The target is ribosomal silencing factor RsfS from Bacillota: MTSLEQARKIVQVMDSKKAKDIRLIKIEGISSLGDYFVVASASNTTQVKAIADEVEDEMTKLGLEPNRVEGRQSAQWILMDYYDVMVHVFLDEARSFYNLERLWSDAPQLDISDLLTQN

The starting binder is an antibody Fv: VH: QVQLVQSGAEVKKPGSSVKVSCKASGGNFDGSRISWVRQAPGQGLEYLGWIIVFFDDTKYNEKFKGRVTITADKSTSTAYMELSSLRSEDTAVYYCARGGDDDDDPDPLLGYWGQGTMVTVSS VL: DVVMTQSPLSLPVTLGQPASISCRSSQSLLQEDGKTYLYWFQQRPGQSPRRLIYKVSNRSSGVPDRFSGSGSGTDFTLKISRVEAEDVGVYYCMQSIQGTYTFGQGTKLEIK

Folding the sequences together gives this model.
């Protein structure tokens, strides 16, 4: 399973849990952190945890475990490091404060409209 | 307003190292990309590398691989560029630069520049 | 490496007249997100560079609207609709694909 396929699966899972404003950013060749950032947010910490838990459960079914997970207890910002794919689940307020998309504005944000459910 | 203040001019011998500092004020230093660009006398601009401070994520121009190290100290809002194994052709003004951090200046690349640091390499 | 080539290298202009600077890249700067990663900078005599334009046509904060950028693929243009005395300096284009910046050789604008 390529890193792009993993990232797209994570987007699908986030969407199934009603994550907000899901972005897939291609950082391959630009950042030493990996190949892709997947970023999403939620309006409360219970939903932030639920999104992260579902991502982890679905990736485990595919035989993929994270290198590390950070921030799960507070759920202000959960980082899930899947080696080549960095997953970020934010509480809405924390996402606005860190504004991660701006830091890689020279990295393409990929079209994920085929992965999102309509209204 | 974002301001970048760099360390003073340096005169170095070939084979030595130089470390240039770039102190930021205004804006969110932790949430910034700090880039380093140099300009030899009478010449154009040349990229050295950058750091995304929050992640300690660096990228270097391959021309300088092994000679350039870029770091940041969040507690002092200061970025550093160290160039080792100096040669006479490394004589240049060294600039740090960063982007804005709000809707008015959303691009992280080279929006605000330091005053430059002259590094002279001579025997 | 992506090579950036500017034309002309020297540009004498009469005050109040338009100026145009070309920049050509050795490969397309259009990326798979539909964006084109081309930037313009101005360096006035004795000063640090200043970003004028990001991503082809977006003016940076504080840049007068007499500056405009256009182009696509490999061919780009910076235009100044009415040159003023403060516009004297060297202009650089830059690309940032793959997180690596390369600059054109510069165009020196001067008042004749």
């Amino acid at each position: 399973m390529t890193s792009l396929e993993q990232a797209r699966k994570i987007v699908q899972v986030m969407d199934s849990k009603k994550a907000k404003d899901i972005r897939l950013i291609k950082i391959e060749g630009i950042s030493s952190l990996g190949d892709y950032f997947v970023v999403a947010s939620a309006s409360n910490t219970t939903q932030v945890k639920a999104i992260a838990d579902e991502v982890e459960d679905e990736m485990t079914k595919l035989g993929l475990e994270p290198n590390r997970v950070e921030g799960r207890q507070s759920a202000q910002w959960i980082l899930m490091d899947y080696y080549d794919v960095m997953v970020h689940v934010f509480l809405d307020e924390a996402r606005s404060f860190y504004n991660l998309e701006r830091l890689w504005s020279d990295a393409p944000q990929l079209d994920i409209s085929d992965l999102l459910t309509q209204n | 307003q974002v301001q970048l203040v760099q360390s003073g001019a340096e005169v170095k011998k070939p084979g030595s190292s130089v470390k240039v500092s770039c102190k930021a004020s205004g804006g969110n230093f932790d949430g910034s990309r700090i880039s380093w660009v140099r300009q030899a006398p009478g010449q154009g601009l040349e990229y050295l590398g950058w750091i995304i401070v929050f992640f300690d994520d660096t990228k270097y121009n391959e021309k300088f691989k092994g000679r350039v190290t870029i770091t940041a100290d969040k507690s002092t809002s200061t970025a550093y560029m160290e160039l080792s194994s100096l040669r006479s052709e490394d004589t240049a003004v060294y600039y740090c630069a960063r982007g804005g951090d709000d809707d008015d200046d959303p691009d992280p690349l080279l929006g605000y520049w330091g005053q430059g640091t002259m590094v002279t390499v001579s025997s | 490496d992506v090579v950036m080539t500017q034309s002309p290298l020297s540009l004498p202009v009469t005050l109040g007249q338009p100026a145009s600077i070309s920049c050509r890249s050795s490969q397309s700067l259009l990326q798979e997100d539909g964006k084109t990663y081309l930037y313009w900078f101005q360096q006035r005599p004795g000063q640090s560079p200043r970003r004028l334009i990001y991503k082809v046509s977006n003016r940076s904060s504080g840049v007068p609207d007499r500056f405009s950028g256009s182009g696509s693929g490999t061919d780009f243009t910076l235009k100044i609709s009415r040159v003023e005395a403060e516009d004297v300096g060297v202009y650089y284009c830059m690309q940032s694909i793959q997180g690596t910046y390369t600059f054109g050789q510069g165009t020196k604008l001067e008042i004749k």

The site on RsfS includes the loop from G29 to L33, strand residues K26, W77 and H88, a helical stretch from F97 to L103, and the loop from W104 to L110. Antibody residues always carry VH or VL and are numbered sequentially along each chain; unprefixed residues belong to the target. Every structure and binding outcome here is computed, with nothing measured. Each step makes substitutions in the incumbent, the best design so far.

VH R33 forms a salt bridge with D106 and a hydrogen bond to the L103 backbone, while VH P108 rests on S105. Does VH R33->L + VH P108->I confer improved recognition of the target?

No, predicted recognition worsens greatly, and the starting design stays. The variant cannot be placed reliably on the target. Leucine can make neither of arginine's polar contacts, a plausible cause, although this step cannot separate the two substitutions.

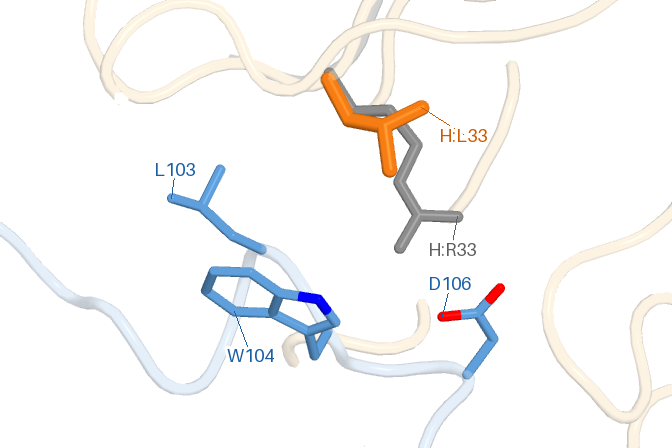
VH R33->L overlaid on the earlier pose near L103, W104 and D106, with the old side chain gray, the new one orange and target residues blue. The close-ups each come from a single predicted structure, whose polar contacts are dashed; the text counts only contacts that most of the models share.

VL Q98 only grazes G29 and I30. How does VL Q98->G look for binding?

Promising: predicted binding improves, and this variant becomes the incumbent. Glycine is just as peripheral, but VL D33 gains a hydrogen bond to the Q109 backbone, and VL Y37 gains one to the A107 backbone. Removing the side chain may let the neighbouring loop settle against the target.

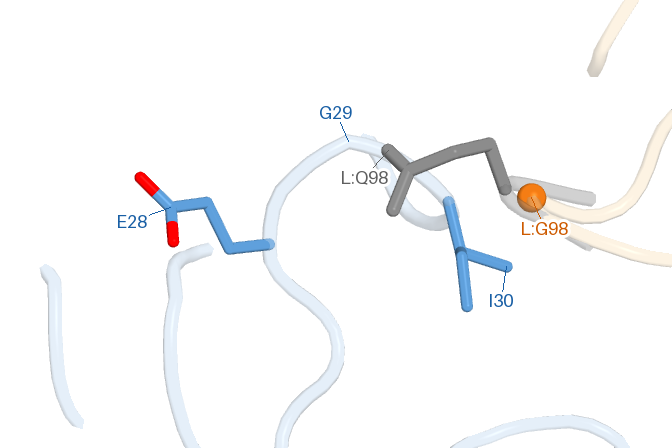
VL Q98->G beside E28, G29 and I30.

With VL G98 scarcely reaching G29 and I30, does VL G98->Y do anything to binding at all?

Yes, it weakens predicted binding, so glycine stays. The ring finds no substantial contact, and VL D33 stops packing against Q109. Bulk here seems to disturb nearby contacts while adding little of its own.

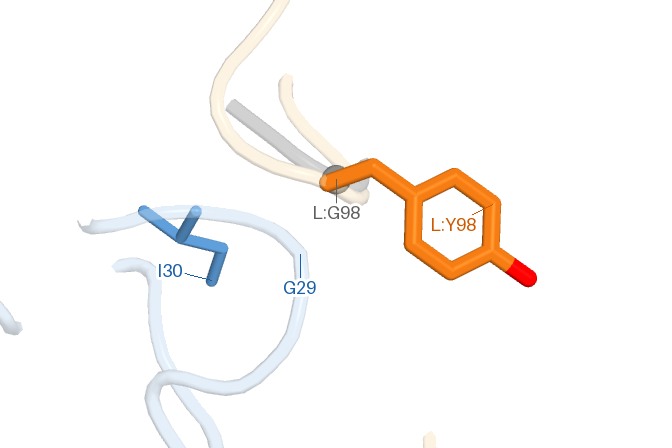
VL G98->Y beside G29 and I30.

VH R33->F replaces the arginine that holds D106 and the L103 backbone. Is this variant a stronger binder than the incumbent?

No, it is predicted to be far weaker and is dropped. No dependable binding arrangement emerges. Since this substitution comes alone, it suggests that a large hydrophobic side chain cannot stand in for arginine's charge and hydrogen bonding.

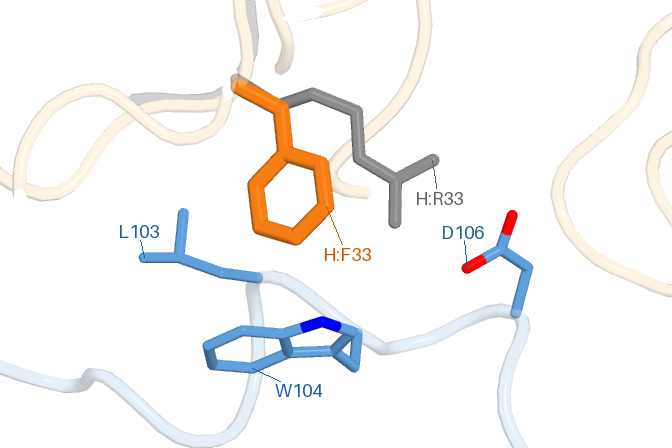
VH R33->F overlaid on the earlier pose, with L103, W104 and D106.

VL G99 lies at the fringe of I30 and D106. Is VL G99->H a neutral change as far as binding goes?

No, it is predicted to be detrimental and is not kept. Histidine packs against G29 and hydrogen-bonds to its backbone, while VH N28 picks up F97 and VH P108 meets R102. However, VL D33 lets go of Q109, and VH D57 loses its packing on S31. The new contacts apparently fail to repay those losses.

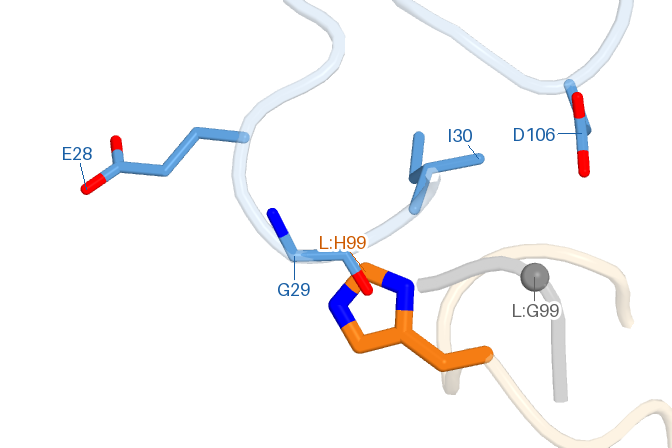
VL G99->H with E28, G29, I30 and D106.

VL Y37 lies against D106 and hydrogen-bonds to the A107 backbone, while VL G99 skims I30 and D106. True or false: relative to the incumbent, VL Y37->W + VL G99->L would favor binding?

False; the pair is predicted to disfavor binding and is set aside. Tryptophan contacts S105 and D106 but lacks the bond to A107, and leucine hardly reaches I30. VL E32 also loses L110, and VL K55 loses its bond to the S105 backbone. Either larger side chain could be responsible.

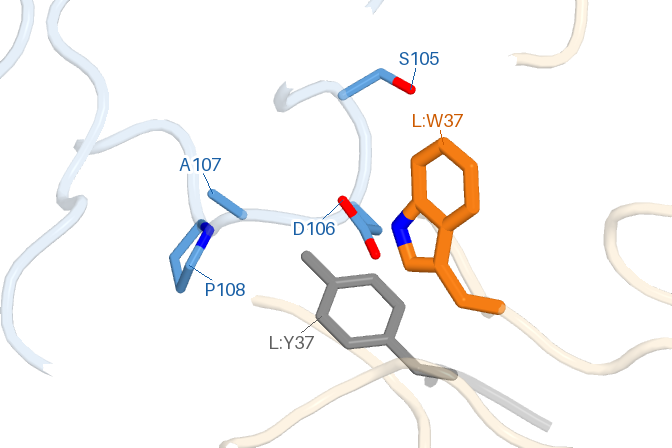
VL Y37->W with S105, D106, A107 and P108.

VH I52 sits against L103 and W104, and VH F54 against W77. Does VH I52->V + VH F54->V confer improved recognition?

Yes, predicted recognition improves greatly, and both valines join the incumbent. VH V52 keeps the same partners, while VH V54 reaches both W77 and Y98. VH F55 now meets W77, and VH N28 packs against F97 and bonds to its backbone, though VH P108 leaves S105. Smaller hydrophobic side chains may seat CDR-H2 better on this aromatic patch, but neither substitution can be credited alone.

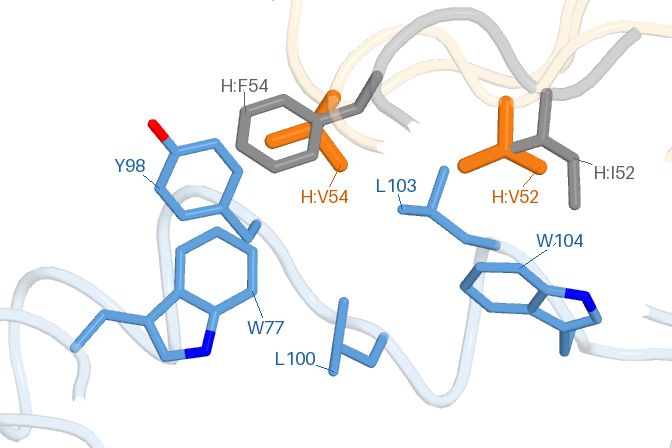
VH I52->V + VH F54->V among W77, Y98, L100, L103 and W104.

In this new incumbent, VH R33 still engages D106 and the L103 backbone. How does VH R33->V look for binding?

Poor; predicted binding deteriorates sharply, so arginine remains. The modelled complex is too uncertain to show contacts. Valine is short and nonpolar, and the refitted CDR-H2 apparently cannot compensate for the missing polar interactions.

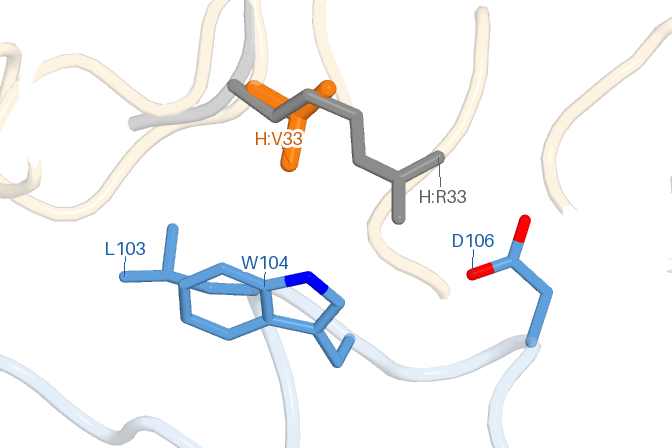
VH R33->V overlaid on the earlier pose, with L103, W104 and D106.

VL G99 still makes only glancing contact with I30 and D106. Does VL G99->L, on its own, do anything to binding?

Yes, it greatly weakens predicted binding, and glycine is retained. Leucine merely brushes G29. VL Y101 gains a hydrogen bond to D106 and VH P108 meets L103 and S105, but VH D107 loses its bond to S105 and VL S96 its packing on D106. As with histidine, a side chain here seems to force an unfavorable rearrangement.

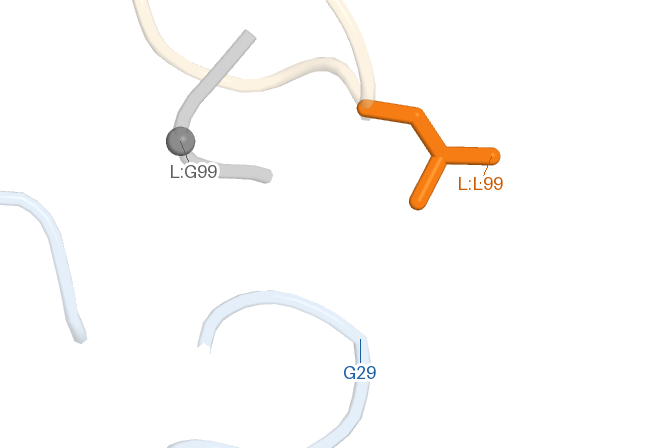
VL G99->L near G29, with the old binder overlaid on the new pose.

VH P108, in CDR-H3, currently leans on R102. Is the VH P108->G variant a stronger binder than the incumbent?

Yes, it is predicted to be stronger, and it takes over. The glycine backbone hydrogen-bonds to S105 and to the backbone of R102. Proline restricts the chain and has no amide hydrogen, so glycine probably helps by freeing the loop and supplying a donor.

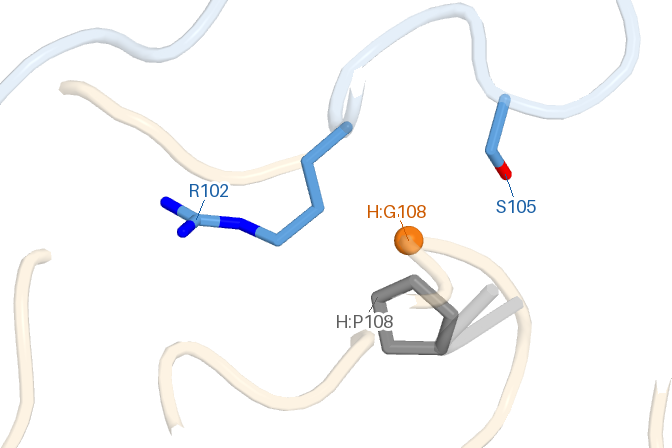
VH P108->G with R102 and S105.

VH R33->S puts a small polar residue where arginine holds D106 and the L103 backbone. Is that neutral for binding?

No, it is predicted to be highly detrimental and is rejected. Serine scarcely reaches L103, and the salt bridge is gone. VH G100 and VH G108 lose their bonds to R102, as does VH D107 to S105, despite new CDR-H2 contacts with F37 and W104. Polarity alone seems insufficient without arginine's reach and charge.

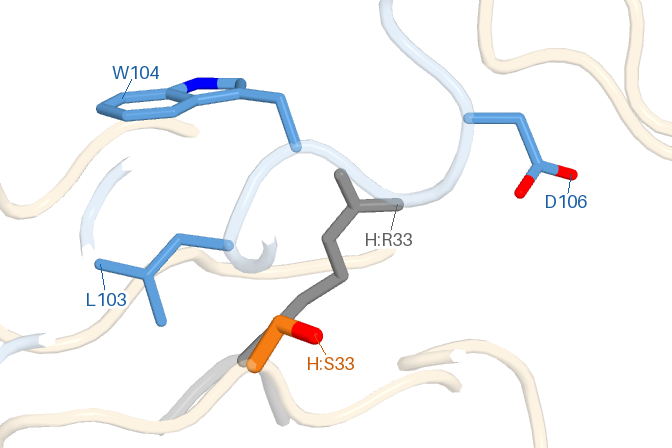
VH R33->S with L103, W104 and D106.

VH D107 hydrogen-bonds to S105. True or false: relative to the incumbent, VH D107->F would favor binding?

False; predicted binding is essentially unaffected, and aspartate stays. Phenylalanine lies against S105 and bonds to it through its own backbone. Meanwhile, VH G108 loses its bonds to R102 and S105, and VL S96 its bond to D106. The gains and losses may roughly cancel.

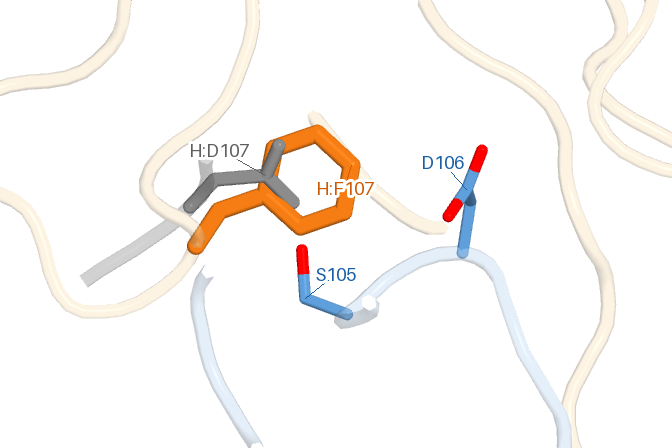
VH D107->F beside S105 and D106.

VL D33 rests on target P108 and Q109 and bonds to the Q109 backbone, while VH R33 links to L103 and D106. Does VH R33->V + VL D33->T confer improved recognition?

No, predicted recognition is far worse, and neither substitution is kept. The antibody has no reliable placement. VH R33->V was already very damaging alone and could explain this result, so little can be inferred about the threonine.

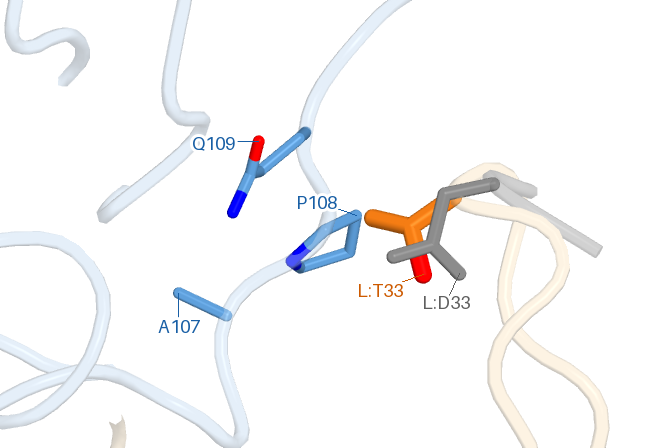
VL D33->T overlaid on the earlier pose, with target A107, P108 and Q109.

VH V52 contacts L103 and W104, while VH D57 hydrogen-bonds to S31 and S32 and lies against S31 and L33. How does VH V52->F + VH D57->L look for binding?

Poor; predicted binding deteriorates severely, and the incumbent stands. The antibody shifts, putting phenylalanine against Y98 and leucine against L33 and W77. VH R33 loses its bond to L103, VH V54 leaves Y98, and VH F55 leaves L33. Crowding by the ring, loss of the bonds to the serines, or both could drive the shift.

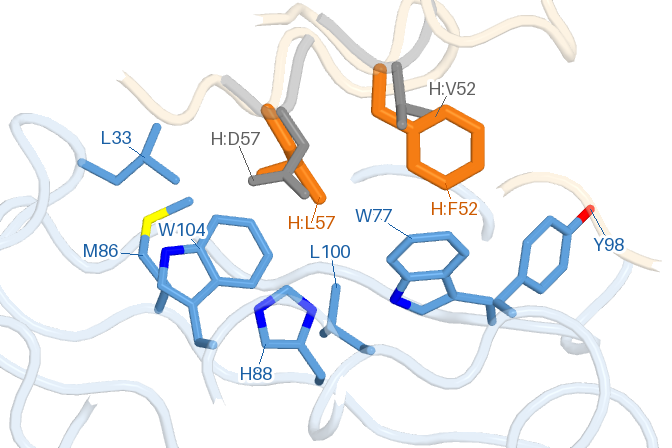
VH V52->F + VH D57->L among L33, W77, M86, H88, Y98, L100 and W104, with the old binder overlaid on the new pose.

VH D30, in CDR-H1, only just reaches Y98. Does VH D30->Y do anything to binding at all?

Not really; it is predicted to be about neutral, so aspartate remains. Tyrosine does pack against Y98, and the contacts do not explain why that brings no benefit.

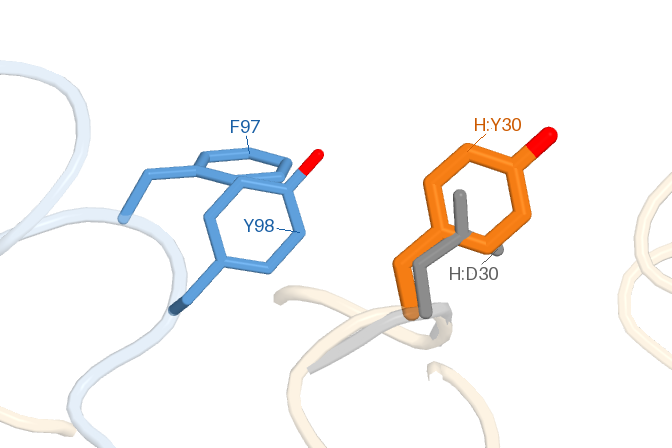
VH D30->Y beside F97 and Y98.

Which design comes out best overall?

It carries VH I52->V + VH F54->V + VH P108->G + VL Q98->G and is predicted to bind far better than the start, with a confidently modelled interface: VH: QVQLVQSGAEVKKPGSSVKVSCKASGGNFDGSRISWVRQAPGQGLEYLGWIVVVFDDTKYNEKFKGRVTITADKSTSTAYMELSSLRSEDTAVYYCARGGDDDDDPDGLLGYWGQGTMVTVSS VL: DVVMTQSPLSLPVTLGQPASISCRSSQSLLQEDGKTYLYWFQQRPGQSPRRLIYKVSNRSSGVPDRFSGSGSGTDFTLKISRVEAEDVGVYYCMQSIGGTYTFGQGTKLEIK

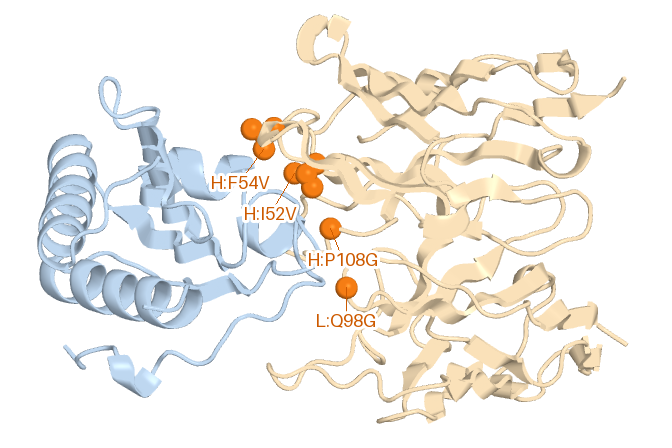
The final complex, with the target pale blue, the binder pale orange and side chains that differ from the start as orange spheres.

What, then, does RsfS want from a binder?

The predictions most consistently favor VH R33, whose long, positive side chain reaches both D106 and the L103 backbone. Aromatic, aliphatic and small polar replacements all fare far worse.

On the hydrophobic patch of W77, Y98, L103 and W104, they favor compact VH V52 and VH V54, tested only as a pair, beside the aromatic VH F55, which contacts the patch broadly but is never varied. Polar partners complete the modelled interface: VH D57 for S31 and S32, VL E32 for K26, and VL D33 for the Q109 backbone, with VL Y37 lying over D106 and A107. Their individual contributions are not isolated.

The predictions also favor glycine at VH G108, where the backbone itself bonds to R102 and S105, and at VL G98 and VL G99, which seem to leave room for neighbouring contacts. They argue against bulk at those two VL positions, and against combining a ring at VH 52 with a hydrophobic residue at VH 57. Aromatic side chains at VH 30 or VH 107 add packing but bring no predicted gain in binding.